Mutating a minibinder against a Bacillaceae glycosyltransferase

The target is a glycosyltransferase from Bacillaceae, possibly just one domain of it: MPKIDEGLAQHDDLISILIPLRNEERNVPGLVQSLKELHDQNIEVLFLDDHSSDQTYNLLTELTKDRKNFHVRKGKPLPANWVGKVHACHQLSALAKGDYLFL

The starting minibinder is: NGKMTVIMAFGGLTFVINLEQDPDDPDKFSGSMEVSGDVSDKEVIRNLRRLIRILRRMLREAERNGNKLMAMITRIFIRLLTSLLRKVKKRSQ

All structures and outcomes here are computed predictions, with no experimental measurement behind them.

The first step is p.Arg79Thr, in the binder's second helix. Its predicted affinity comes out about even with the starting design, which remains the parent sequence. Neither side chain makes lasting contact with the target, which probably explains the indifference, although the binder shifts position.

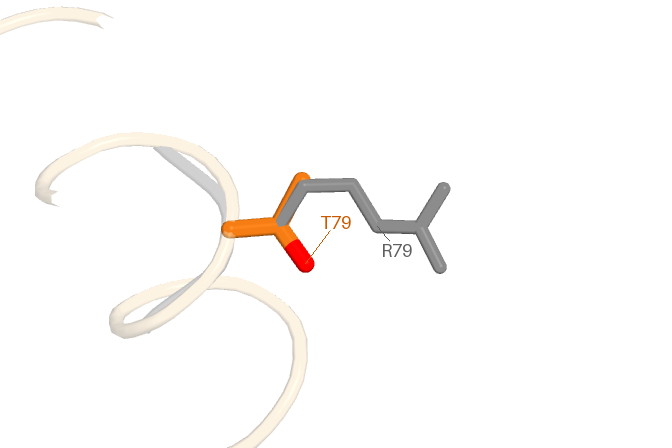
The p.Arg79Thr site, with the old side chain gray and the new one orange; target residues, blue in these close-ups, are too distant to appear here. Throughout, dashed lines are the polar contacts of just the one model drawn; the text follows the consensus of the predictions, so the two can differ.

Next comes p.Met70Lys, in the same helix. This variant is predicted to perform far worse than the parent sequence. Met70 rests against target Leu35 and Leu38, and with lysine the complex cannot be modelled reliably. The likely cause is the cost of burying a charge against two leucines.

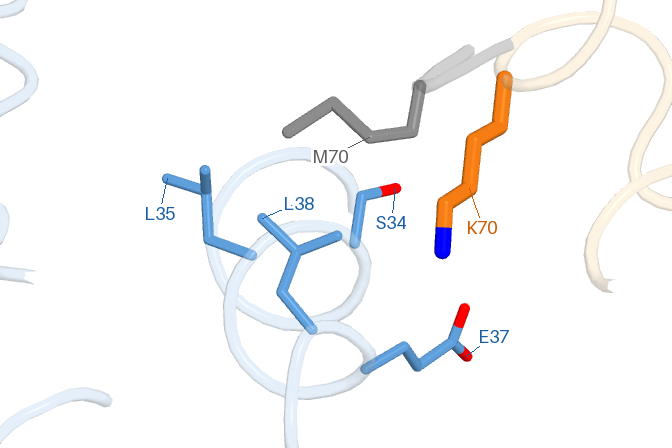
The p.Met70Lys site with target Ser34, Leu35, Glu37 and Leu38.

With p.Phe10Arg in the first strand, computed affinity decreases. Phe10 lies against target Asp13 and Ile15, whereas arginine forms a salt bridge with target Asp99. The binder moves, and its Met8 also loses Ile15. The new charge pair apparently cannot repay the lost hydrophobic packing.

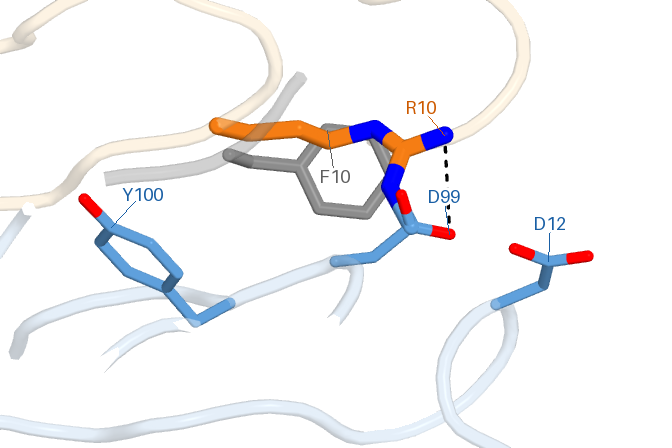
The p.Phe10Arg site with target Asp12, Asp99 and Tyr100.

Step four combines p.Leu69Ala and p.Lys87Tyr in the second helix, and predicted affinity falls behind the parent sequence. Alanine gives up the leucine's contact with target Leu31, while binder position 87 stays clear of the target. Binder Glu61 also loses its hydrogen bond to target Gln41. Neither mutation can be blamed separately.

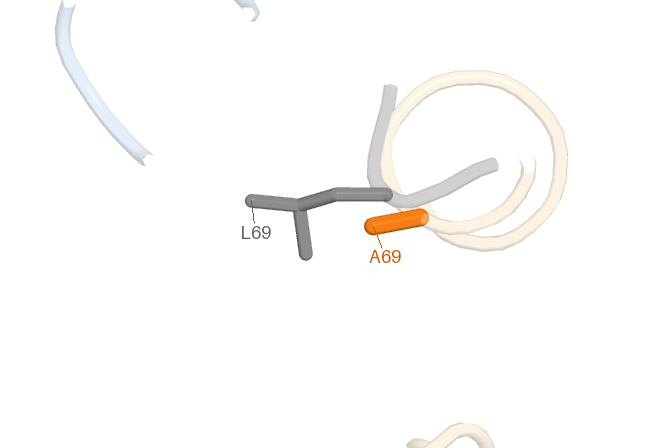
The p.Leu69Ala site, with no target residue near enough to draw.

The pair p.Phe29Met and p.Leu69Ile is expected to perform on par with the parent sequence, which is retained. Phe29, in the third strand, loses target Leu103, and the Leu31 contact and Gln41 hydrogen bond disappear again. Those last two losses therefore seem insufficient to explain the previous step.

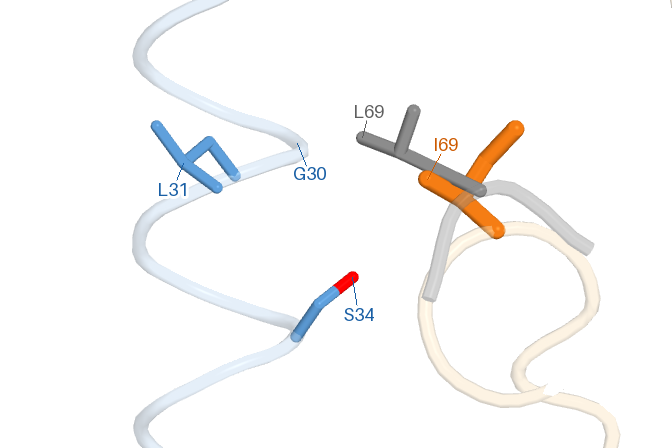
The p.Leu69Ile site with target Gly30, Leu31 and Ser34.

With p.Glu61Arg in the first helix, modelled affinity roughly matches the parent sequence, so glutamate stays. Glu61 sits near the like charge of target Asp40, but hydrogen bonds to Gln41 and the backbone of His39 and Asp40. Arginine exchanges those bonds for a salt bridge with Asp40, and the gain and losses plausibly cancel.

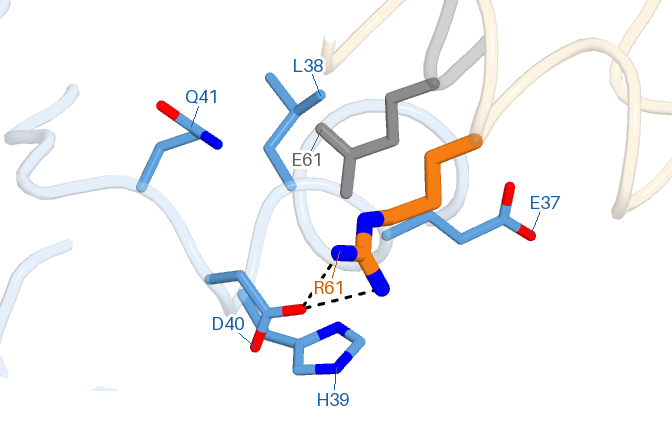
The p.Glu61Arg site with target Leu38, His39, Asp40 and Gln41.

Step seven is p.Ala9Ile, in the first strand. Its predicted affinity comes out ahead, making this the new parent sequence. The backbone hydrogen bond to target Ser16 and the contact with Lys85 persist, and isoleucine now also presses against Ser16. Beta-branched side chains suit strands, so both strand preference and fuller packing may help.

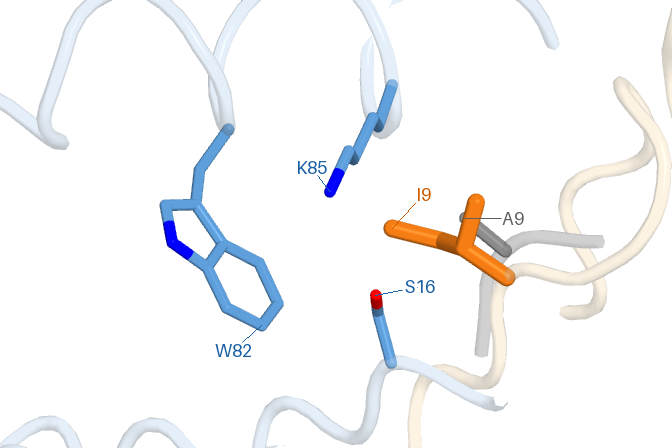
The p.Ala9Ile site with target Ser16, Trp82 and Lys85.

The strand mutations p.Thr5Val and p.Met33Ile together are predicted to perform about as well as the parent sequence and are not kept. Binder position 5 trades target Pro20 for Tyr100, while position 33 loses a glancing contact with target Leu101. This looks like an even exchange.

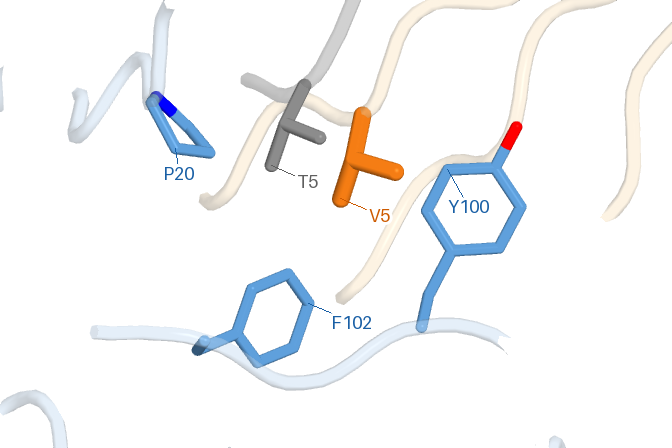
The p.Thr5Val site with target Pro20, Tyr100 and Phe102.

With p.Phe10Trp, computed affinity drops sharply. In this parent sequence, Phe10 fits along the target stretch from Asp12 to Ile15, but the tryptophan variant yields no trustworthy placement. Taken with the arginine result, this suggests a site suited to a nonpolar ring of limited size.

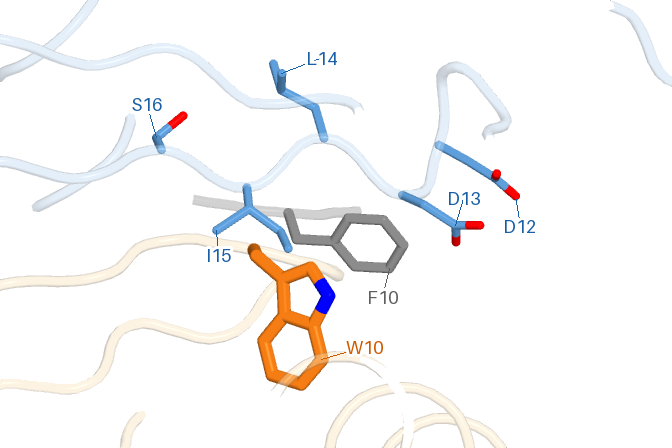
The p.Phe10Trp site with target Asp12 through Ser16.

Step ten pairs p.Gly2Trp with p.Lys42Glu. Predicted affinity comes out ahead of the parent sequence, and both are carried forward. Where glycine had no stable contact, Trp2 hydrogen bonds to target Glu24 and lies against Asn27 and Leu31, a mixed surface suited to an indole's NH and broad ring. Binder position 42 stays off the target, so tryptophan is the likelier contributor, though it is never tested alone.

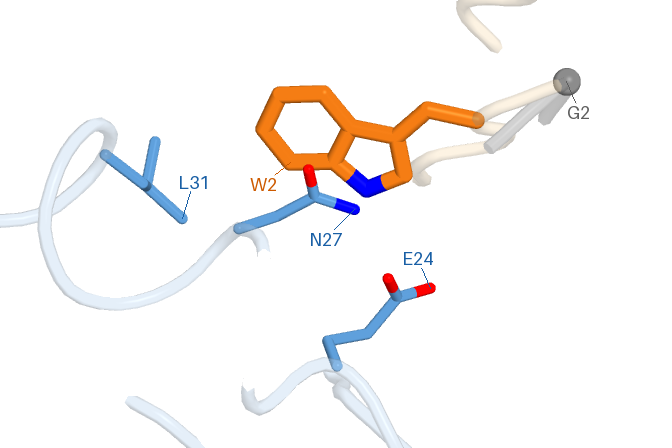
The p.Gly2Trp site with target Glu24, Asn27 and Leu31.

The p.Ile9Asn variant is predicted to perform worse than the parent sequence. Both residues keep the backbone bond to target Ser16 and touch Trp82 and Lys85, so the local contacts do not explain it. A polar amide may suit this strand position less well. Elsewhere, contacts rearrange, with binder Thr14 and Ser36 losing hydrogen bonds to the target backbone.

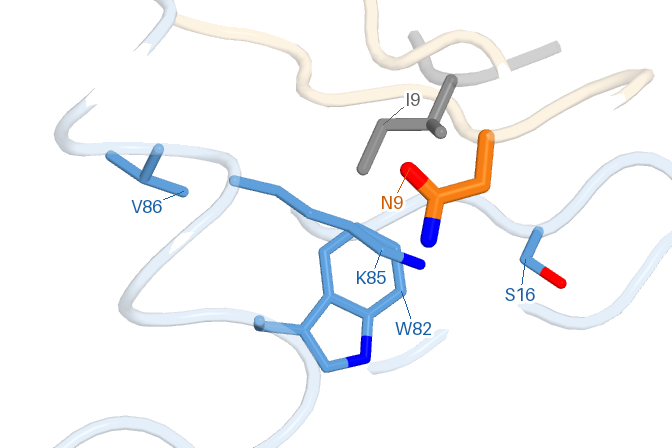
The p.Ile9Asn site with target Ser16, Trp82, Lys85 and Val86.

With p.Arg53Lys in the first helix and p.Asn67Gln in the following loop, modelled affinity decreases. Lys53 only grazes target Gln10. Gln67 keeps the hydrogen bonds to the side chains of target Ser34 and Glu37 but loses the one to Ser34's backbone, and binder Trp2 slips off target Asn27 and Leu31. The longer amide may disturb the fit, but the two mutations are not separated.

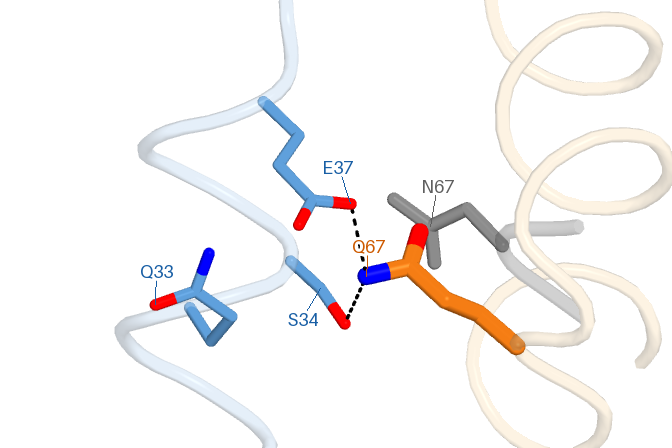
The p.Asn67Gln site with target Gln33, Ser34 and Glu37.

Step thirteen is p.Glu34Gln, in the binder's third strand. Predicted affinity comes out about even, and the parent sequence stands. Glutamate merely brushes target Ser93 and glutamine finds no lasting partner, so little seems at stake locally. Two polar contacts elsewhere disappear without evident cost.

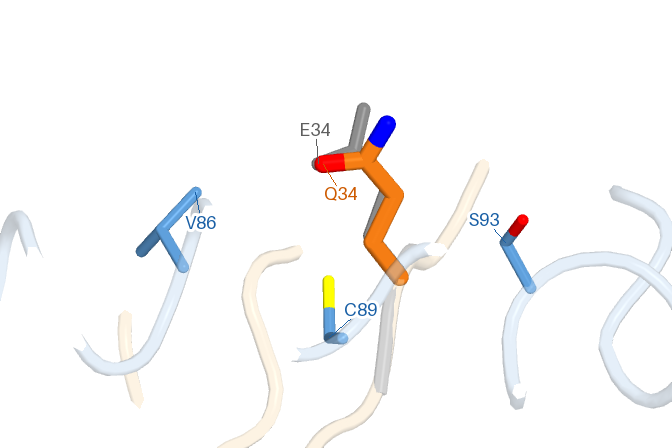
The p.Glu34Gln site with target Val86, Cys89 and Ser93.

The combination of p.Ser36Thr and p.Glu61Val is expected to perform worse than the parent sequence. In the third strand, Ser36 hydrogen bonds to the backbone of target Ala88 and touches Leu92, whereas threonine meets Ser93 instead. Val61 cannot make the glutamate's hydrogen bonds and only skims target Glu37. Unlike arginine, it offers no salt bridge in return, though either mutation could be responsible.

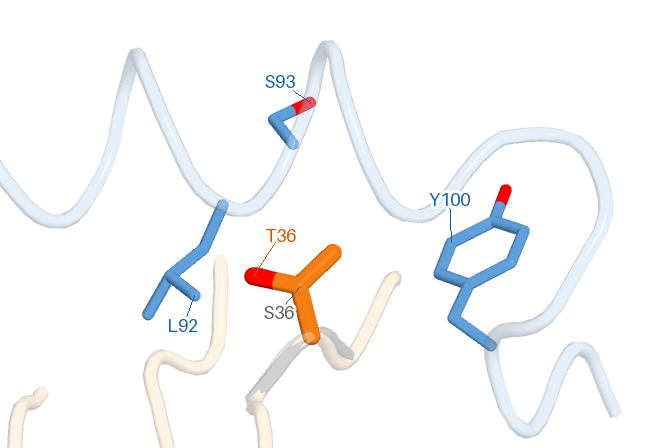
The p.Ser36Thr site with target Leu92, Ser93 and Tyr100.

With p.Glu34Arg and p.Met72Ala, computed affinity increases, and both enter the parent sequence. The binder repositions and Arg34 lies against target Phe102, while binder position 72 has no persistent target contact before or after. Arginine's long chain and flat, charged tip suit aromatic rings, which may give it a contact that glutamine missed. An indirect contribution from Ala72 remains possible.

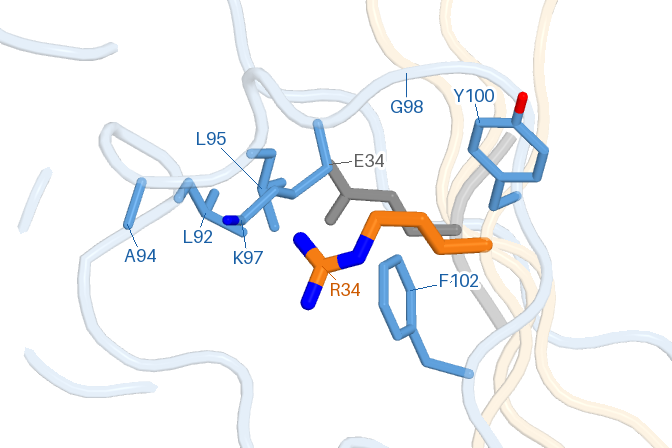
The p.Glu34Arg site with target residues including Leu92, Tyr100 and Phe102.

Step sixteen combines p.Ile9Asn with p.Arg91His, and predicted affinity comes out behind the parent sequence. Asn9 retains the backbone bond to target Ser16 and the Lys85 contact, but its packing moves from Ser16 to Trp82. Binder Ile54 loses target Ile15, and binder position 91 stays out of the interface. Since asparagine alone also lost ground earlier, it is the likelier cause.

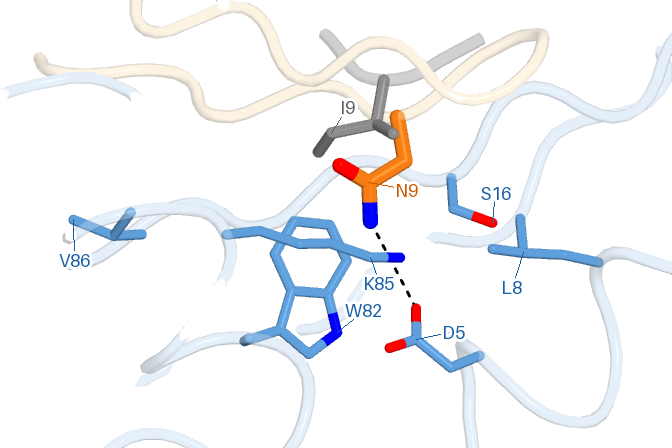
The p.Ile9Asn site with target residues including Ser16, Trp82, Lys85 and Val86.

The best design overall comes from step fifteen and carries p.Gly2Trp, p.Ala9Ile, p.Glu34Arg, p.Lys42Glu and p.Met72Ala. It is predicted to perform far better than the start, with a confidently modelled interface.

Its sequence is: NWKMTVIMIFGGLTFVINLEQDPDDPDKFSGSMRVSGDVSDEEVIRNLRRLIRILRRMLREAERNGNKLMAAITRIFIRLLTSLLRKVKKRSQ

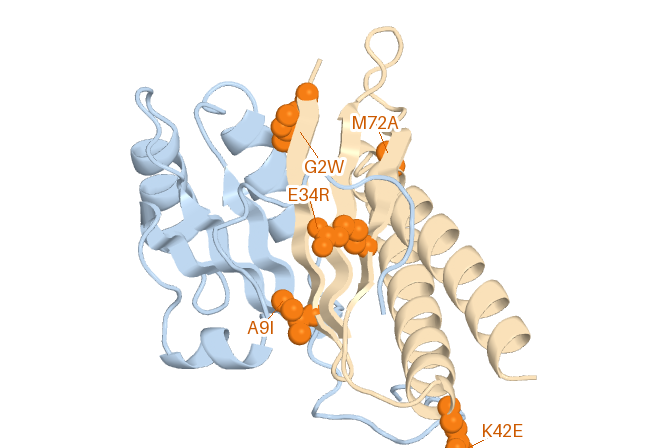
The whole final complex, with the target pale blue, the binder pale orange and the side chains that differ from the start as orange spheres.

For this target, the predictions favor a binder strand that pairs with target Leu18 and Ser16 through the backbone of Ile7 and Ile9, with isoleucine preferred over alanine or asparagine at position 9. Nonpolar side chains surround this pairing: binder Met8, Phe10, Leu51 and Ile54 cover target Ile15, while binder Met70 covers target Leu35 and Leu38. Tryptophan at binder position 2 and arginine at 34 extend the interface toward target Leu31 and Phe102, although each arrives with a second mutation.

At the polar edge, the models favor keeping binder Asn67 against target Ser34 and Glu37, and a side chain at binder position 61 that can form hydrogen bonds or a salt bridge near target Asp40. They argue most strongly against lysine at binder position 70 and tryptophan at 10, and also against arginine at 10, where a new salt bridge comes at the expense of nonpolar packing.